The target is a CdiI immunity protein domain-containing protein from Actinomycetes, and the sequence used here may be just one domain of it.

Target sequence: MRNEMVRAVKALADPAHQWSAWVRRELPPGGYDEFTHRIHILYDDTQVLEDPDAAIGIYLRSQEEADALRGLAQALDSLFDECGTELPDEAYLRAPGWPAVVEAANRALSSFDG

The site is a stretch of helices and neighboring loops that mixes aromatic, histidine and acidic side chains. Facing it is an 80-residue helical minibinder.

Starting binder: SRRAREFLDPSNFDLREELRRYFEFELRMYREAVARGDREAAAESREKMLKVLRRLERVAGRDPEALALYREFKEIVESL

A model of the two together, with the target as the first chain:
Amino acid sequence: MRNEMVRAVKALADPAHQWSAWVRRELPPGGYDEFTHRIHILYDDTQVLEDPDAAIGIYLRSQEEADALRGLAQALDSLFDECGTELPDEAYLRAPGWPAVVEAANRALSSFDG
Amino acid sequence: SRRAREFLDPSNFDLREELRRYFEFELRMYREAVARGDREAAAESREKMLKVLRRLERVAGRDPEALALYREFKEIVESL
């Protein structure tokens, strides 16, 4: 569902939320969020980061959205290339490549508005 | 993107614990939806639990701990 994809991108675009929810576990009662949960949504459930072009007409409405999500996927690939894939969430948030992930997520959000 | 597949591999202990937390969250959402008569929300939560099963199933043939978790969650889903 497109709404679930948008919420996942919003979570990646929001460092305050990331520290609050993913590191400090400050969630509403009965709430749930984690970094890998958002990545599962984007790669497995919707596949918008794995194959953004194929998602046009299903979860994405334009080439602009697909290009923005490809940028986000590239930022995540660079992060994992530098840090490996077995770090805790806090370590990813502190990584030199994390600001680029946040920036790419914000660009993708902008593409959803317009 | 191949890196994301490594990151999401439930053979990782931390990832299995996350899938348990997520499954338990959706199980709670399912039960609350049933209690209030919201069939659509209950079906949505059940489908999300099935997604957790599919993620575990991908590695169950080569990871005994993932297989054990898969079996536990499958038994719960089948009892709903």

Every structure and outcome described here is computed, not measured. Each variant is compared with the parent sequence, meaning the best design up to that point, and all changes are made in the binder.

Q: What happens with glutamate in place of Arg21 and histidine in place of Arg58?

A: The calculation disfavors the pair. Arg21, on helix 2, rests against target Tyr32 and forms a salt bridge with target Glu34, while Arg58, on helix 3, has no steady partner. The variant cannot be placed reliably on the target. Repulsion from Glu34 is a plausible cause, though this variant does not separate the changes.

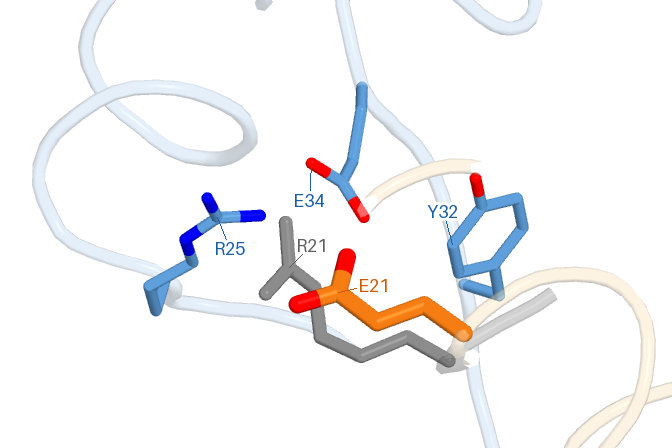
Glutamate (orange) in place of Arg21 (gray), overlaid on the parent's pose, with target Arg25, Tyr32 and Glu34 in blue. Here and below, any dashes link polar atoms that lie close in one sampled model; the text follows the consensus of the predictions, so the two can differ.

Q: How about glutamine in place of Glu18 and methionine in place of Arg21?

A: This variant is also disfavored. Glu18, on helix 2, hydrogen-bonds to the target's Tyr32 and the backbone of its His37. Glutamine can still form hydrogen bonds, but methionine cannot replace Arg21's salt bridge. The binding arrangement becomes uncertain, so which contacts survive is unknown.

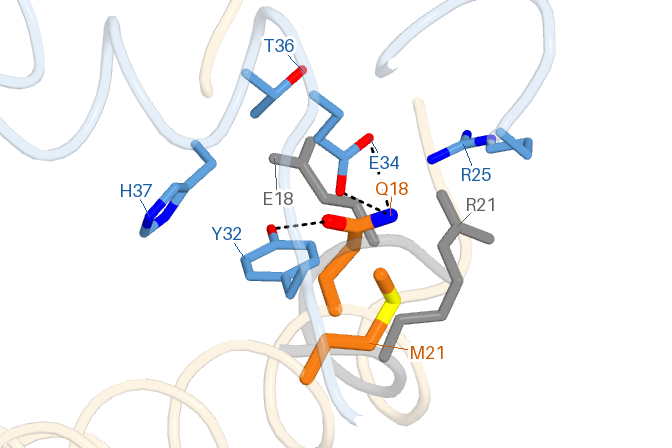
Glutamine in place of Glu18 and methionine in place of Arg21, near target Tyr32, Glu34 and His37.

Q: What does valine in place of Leu15 do?

A: It is strongly favored by the calculation, and Val15 joins the parent sequence. Leucine at this helix 2 position only grazes target Thr36 and His40, and the shorter valine grazes His40 alone. Such marginal contacts do not explain so large a gain.

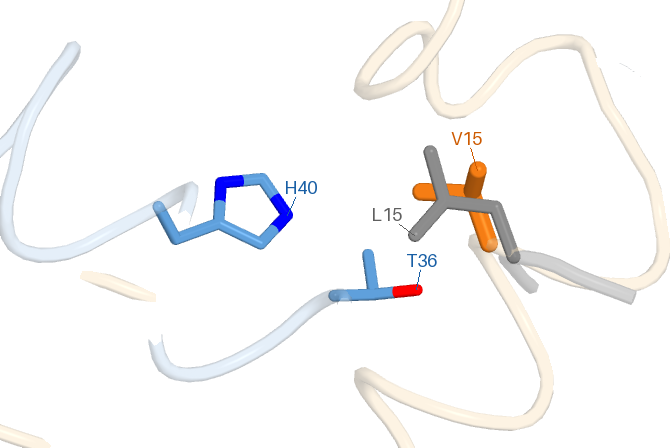
Valine in place of Leu15, beside target Thr36 and His40.

Q: What follows from glutamate in place of Arg21 and leucine in place of Arg55?

A: The combination is strongly disfavored. Arg55, on helix 3, lies against target His40 and pairs with target Asp45, much as Arg21 pairs with target Glu34. No dependable complex emerges, perhaps because both helices give up a positive charge facing an acidic surface.

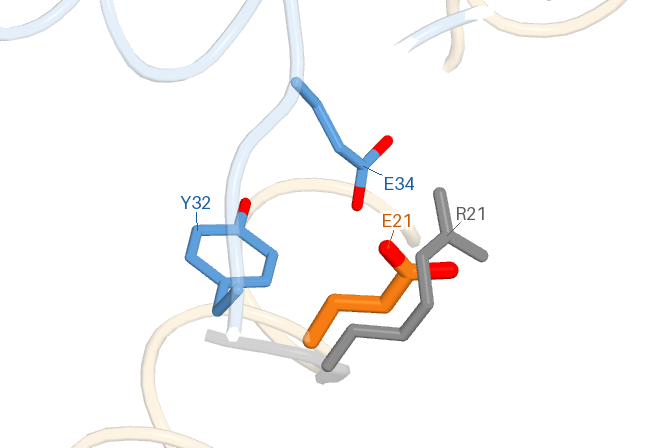
Glutamate in place of Arg21, overlaid on the parent's pose, with target Tyr32 and Glu34.

Q: And arginine in place of Leu8, with aspartate in place of Arg58?

A: The calculation strongly disfavors this too. Leu8, on helix 1, sits against target Ile39 and His40, and Arg58 now brushes target Asp44. The variant's placement is unresolved. Burying a charge at position 8 or setting an acid near Asp44 could each be costly.

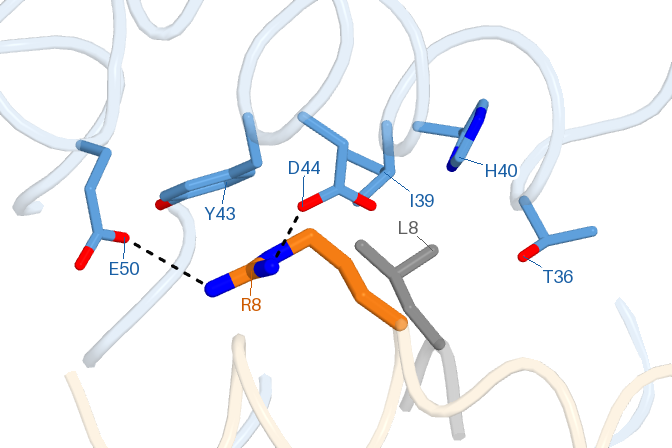
Arginine in place of Leu8, among target Ile39, His40, Tyr43 and Asp44.

Q: How does valine in place of Phe25 fare?

A: It is strongly disfavored. The phenylalanine, on helix 2, spreads across target Gly30, Gly31 and Tyr32, whereas valine reaches only Tyr32. Glycines leave their backbone exposed, which probably suits a broad, flat ring. New contacts elsewhere, including a salt bridge from binder Arg55 to target Asp44, do not compensate.

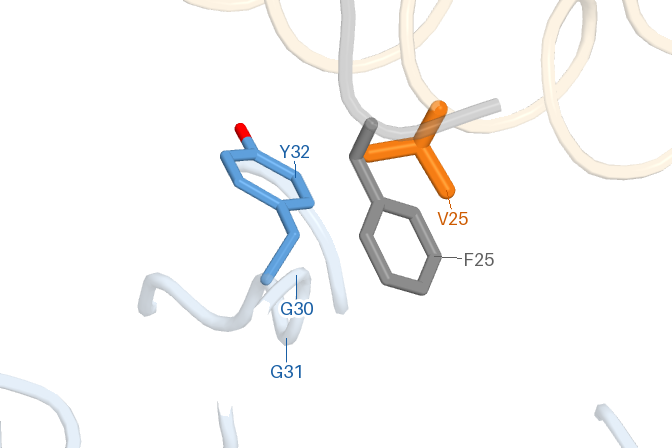
Valine in place of Phe25, facing target Gly30, Gly31 and Tyr32.

Q: What about isoleucine in place of Tyr22?

A: The calculation strongly disfavors the change. Tyr22, on helix 2, nestles against target Tyr32 and His37, and with isoleucine there is no trustworthy docked structure. A short, branched side chain is presumably a poorer partner for those rings.

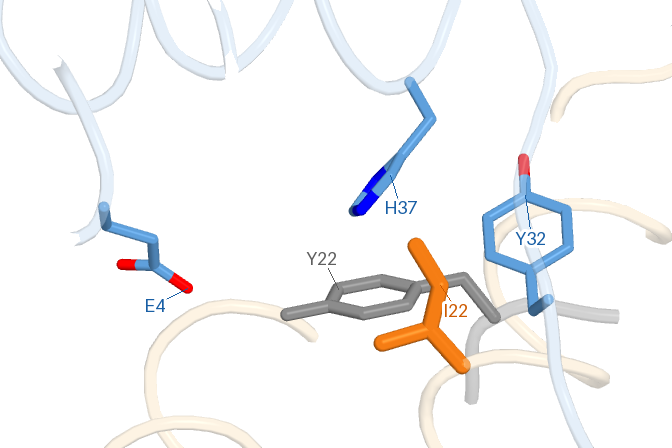
Isoleucine in place of Tyr22, with target Glu4, Tyr32 and His37.

Q: What comes of phenylalanine in place of Glu18 and tyrosine in place of Lys51?

A: Together they are strongly disfavored. Glu18 hydrogen-bonds to target Tyr32 and lies against target Glu34, Thr36 and His37, while Lys51, on helix 3, skims target Met1 and Asp45. The variant finds no clear position. Either ring might fit poorly in these largely polar surroundings.

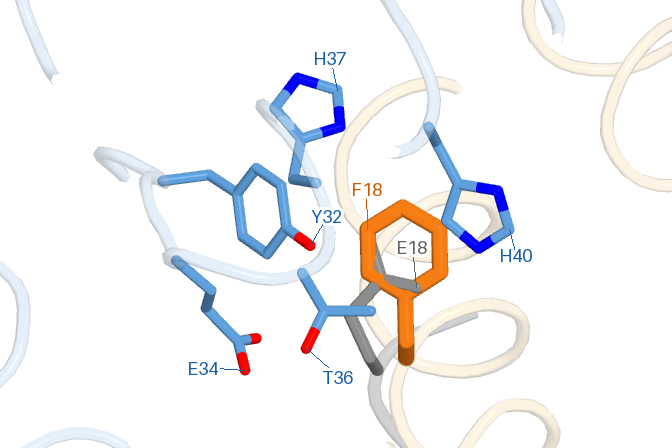
Phenylalanine in place of Glu18, overlaid on the parent's pose, with target Tyr32, Glu34, Thr36 and His37.

Q: What is the effect of tyrosine in place of Glu6 and alanine in place of Arg28?

A: This pair is strongly disfavored by the calculation. Glu6, on helix 1, touches target Thr85, and Arg28, on helix 2, hydrogen-bonds to the backbone of target Gly30. Alanine's side chain cannot make that bond, but the modelled complex is unreliable and either change could be responsible.

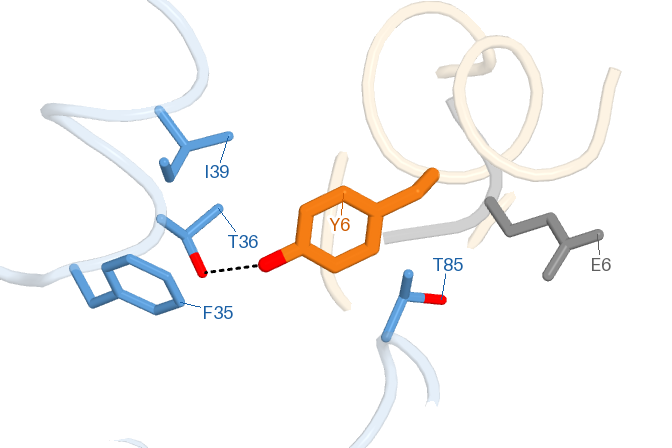
Tyrosine in place of Glu6, near target Phe35, Thr36, Ile39 and Thr85.

Q: How does the binder respond to asparagine in place of Phe7?

A: The change is strongly disfavored. Phe7, on helix 1, occupies a largely hydrophobic pocket formed by target Phe35, Thr36, Ile39, Phe80, Thr85 and Tyr92. With asparagine, the binder has no convincing placement. A small amide probably fills the pocket poorly and pays a price for leaving water.

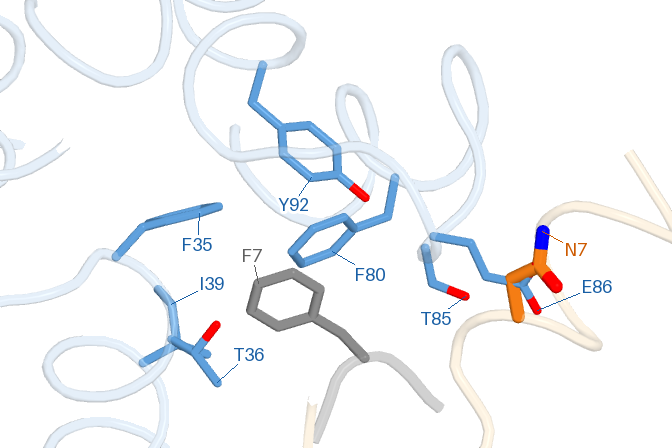
Asparagine in place of Phe7, overlaid on the parent's pose, with target Phe35, Ile39, Phe80 and Tyr92.

Q: What does tyrosine in place of Lys51 do alone?

A: The calculation strongly disfavors it. Although lysine only skims target Met1 and Asp45, tyrosine leaves the docking in doubt, suggesting that positive charge is useful here. This change could by itself account for the earlier result with phenylalanine at position 18.

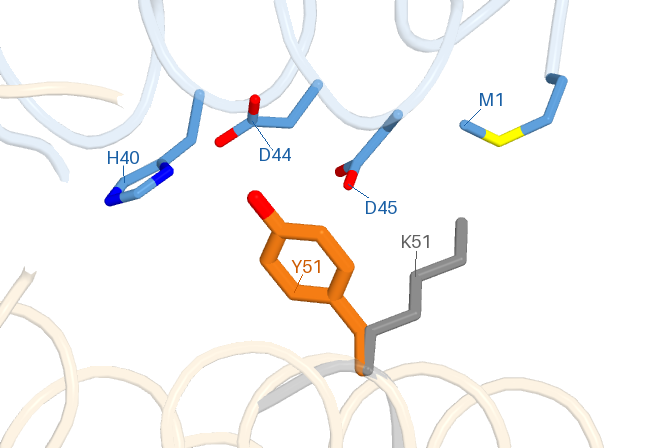
Tyrosine in place of Lys51, overlaid on the parent's pose, with target Met1, His40, Asp44 and Asp45.

Q: And glutamate in place of Arg21 alone?

A: It too is strongly disfavored. Glutamate cannot keep arginine's salt bridge to target Glu34, and no reliable binding arrangement remains. With the change isolated, an acid facing an acid becomes a more persuasive explanation.

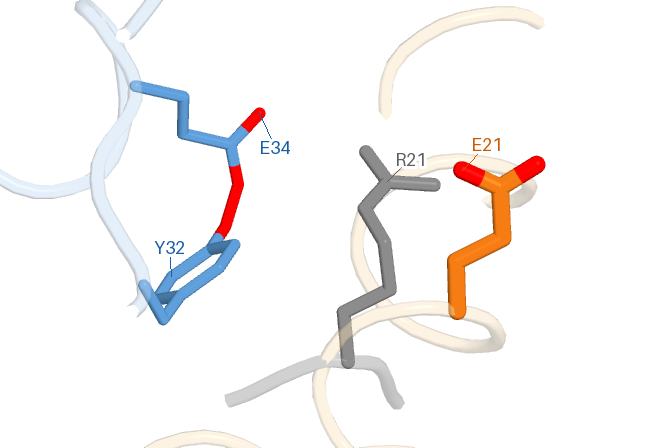
Glutamate in place of Arg21, beside target Tyr32 and Glu34.

Q: What happens with leucine in place of Phe7?

A: Leucine is disfavored, though less severely than asparagine. It stays against target Thr36, Ile39, Phe80 and Thr85 but here loses target Phe35 and Tyr92. Hydrophobic character seems to supply part of what the pocket needs, with the larger ring fitting better.

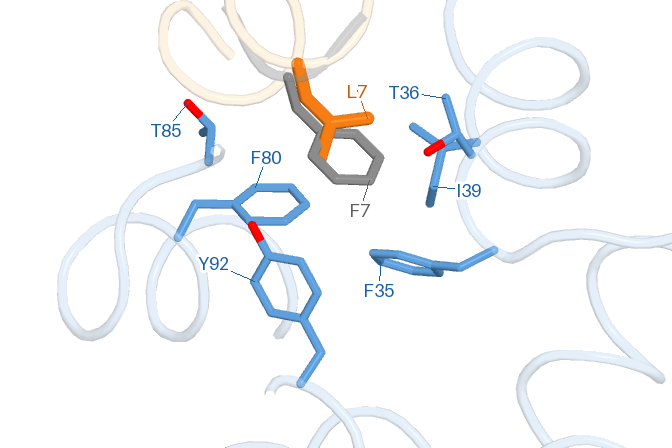
Leucine in place of Phe7, among target Phe35, Ile39, Phe80 and Tyr92.

Q: How about threonine in place of Phe7?

A: The calculation strongly disfavors threonine. Of the target's pocket residues, it reaches only Phe80 and Thr85. Being small and polar, it probably leaves much of the space unfilled.

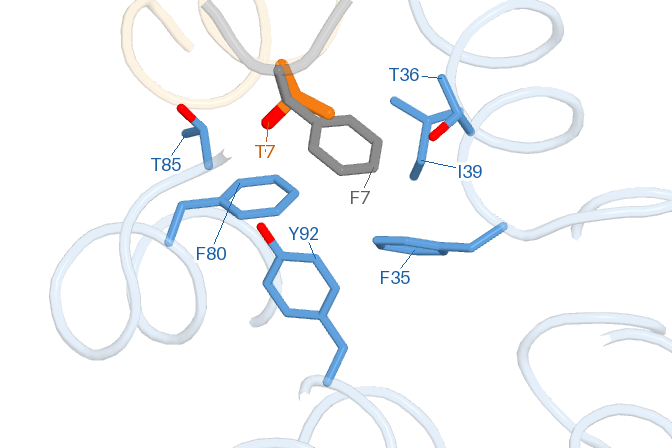
Threonine in place of Phe7, with target Phe35, Ile39, Phe80, Thr85 and Tyr92.

Q: What follows from arginine in place of Asn12 and serine in place of Glu18?

A: The pair is favored, and both changes enter the parent sequence. Asn12, in the loop after helix 1, scarcely reaches target Glu86, whereas arginine lies against it and hydrogen-bonds to the backbone of target Thr85. Ser18 trades glutamate's contacts for a hydrogen bond to target Glu34, possibly easing repulsion between acids. Neither change can be credited alone.

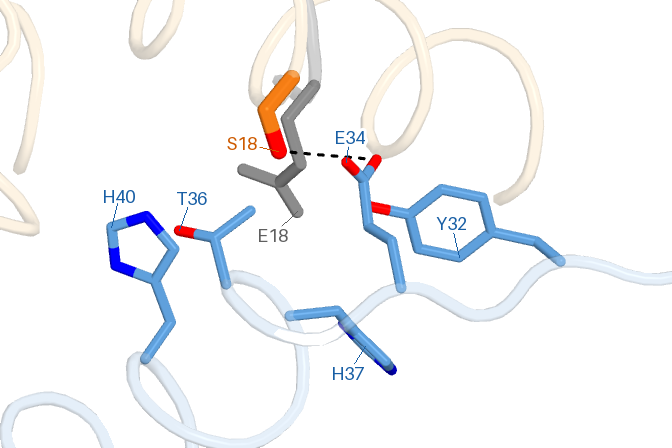
Serine in place of Glu18, near target Tyr32, Glu34, Thr36 and His37.

Q: What about glutamate in place of Leu50 and arginine in place of Lys51?

A: The calculation favors this variant, so both helix 3 changes are carried forward. Position 50 has no steady target contact before or after. Lys51 rests against target Asp45, while arginine forms salt bridges with target Glu4 and Asp45 and touches target Met1. Meanwhile, binder Lys48 loses its bridge to Glu4, and binder Leu8 gains contact with target Tyr43. Arginine's reach may help, but its contribution is not isolated.

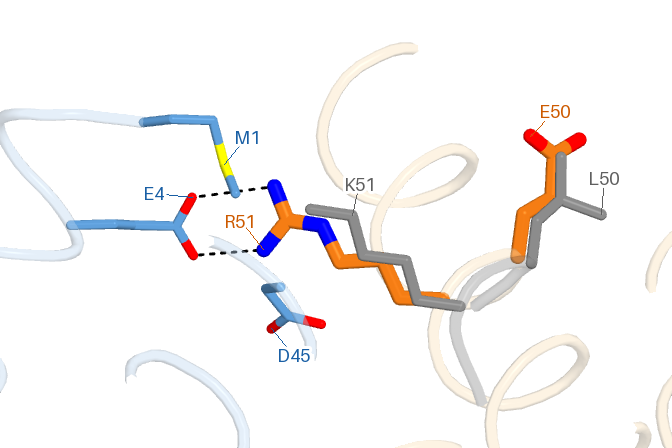
Glutamate in place of Leu50 and arginine in place of Lys51, with target Met1, Glu4 and Asp45.

Q: How do leucine in place of Phe7 and threonine in place of Phe25 fare together?

A: They are strongly disfavored. This time leucine touches the same pocket residues as phenylalanine, though perhaps less snugly. Thr25 keeps target Tyr32 but loses target Gly30 and Gly31, and binder Arg28 loses its hydrogen bond to Gly30. The loss of glycine contacts echoes valine at position 25, although both changes may contribute.

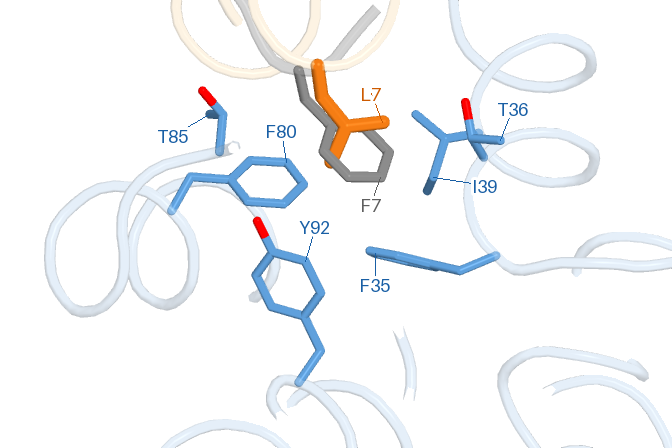
Leucine in place of Phe7, surrounded by target Phe35, Thr36, Ile39, Phe80, Thr85 and Tyr92.

Q: What is the effect of proline in place of Phe13 and aspartate in place of Leu19?

A: The calculation is essentially indifferent, and the parent sequence stays. Position 13, at the start of helix 2, has no steady target partner either way. Leu19 leans on target His40, which aspartate only brushes. Binder Arg55 gains a hydrogen bond to that histidine while some packing elsewhere is lost, so the effects may cancel.

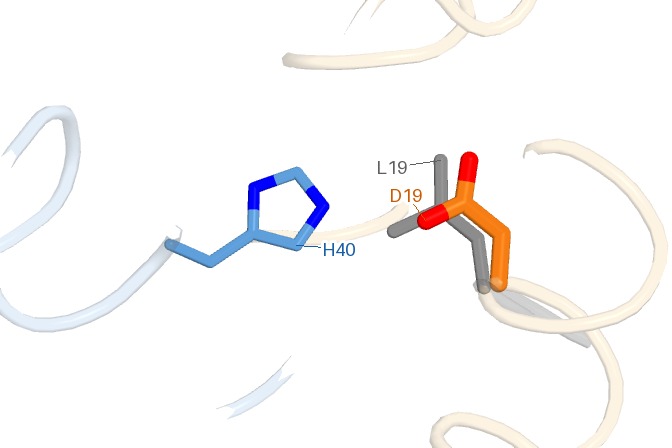
Aspartate in place of Leu19, beside target His40.

Q: What comes of phenylalanine in place of Leu8 and histidine in place of Met29?

A: The variant is disfavored. Phe8 keeps leucine's contacts with target Ile39, His40 and Tyr43 and adds target Asp44. His29, on helix 2, grazes target Gly30, where methionine has no steady contact. However, salt bridges disappear between binder Arg3 and target Asp81 and between binder Arg51 and target Asp45, which may outweigh the added packing.

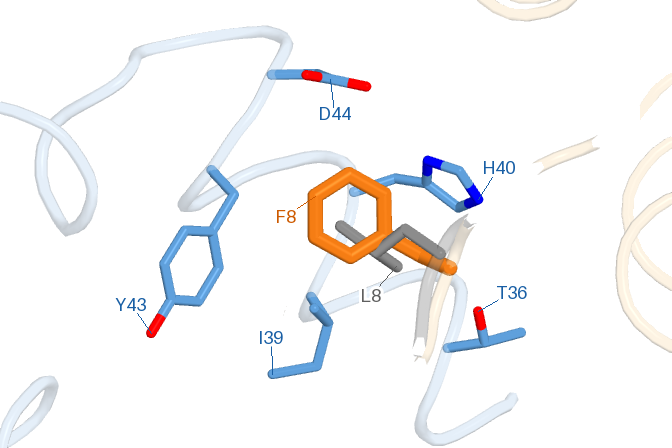
Phenylalanine in place of Leu8, among target Ile39, His40, Tyr43 and Asp44.

The best design overall carries Arg12, Val15, Ser18, Glu50 and Arg51. The calculation strongly favors it over the starting binder, and its interface is predicted with confidence.

Final binder: SRRAREFLDPSRFDVRESLRRYFEFELRMYREAVARGDREAAAESREKMERVLRRLERVAGRDPEALALYREFKEIVESL

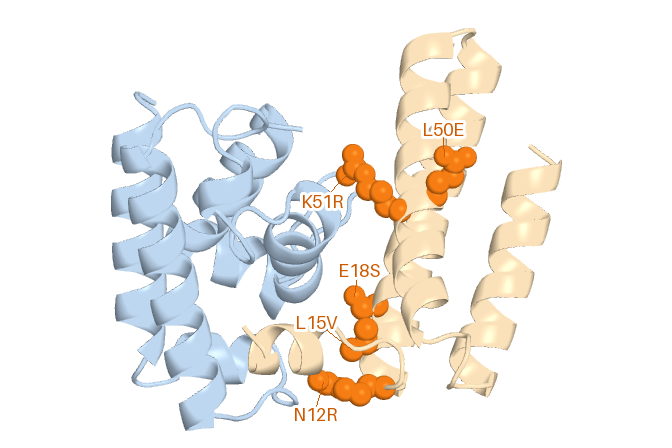
The final complex, with the target in pale blue, the binder in pale orange and side chains that differ from the start as orange spheres.

So what does this target want? The predictions favor aromatic anchors on the binder: Phe7 in the pocket around target Phe35, Phe80 and Tyr92, Tyr22 against target Tyr32 and His37, and Phe25 across the target's Gly30 and Gly31. They also favor valine over leucine at binder position 15, for reasons the contacts leave open.

Around those anchors, the predictions favor positive charge facing the target's acids. The clearest cases are binder Arg21 opposite target Glu34 and a basic residue at binder position 51 near target Asp45. The binder's Leu8, Arg12, Ser18, Arg28 and Arg55 also suit the modelled interface, though their support comes only from paired changes.

The predictions weigh against smaller or polar replacements for the anchoring rings, glutamate at binder position 21 and tyrosine at binder position 51.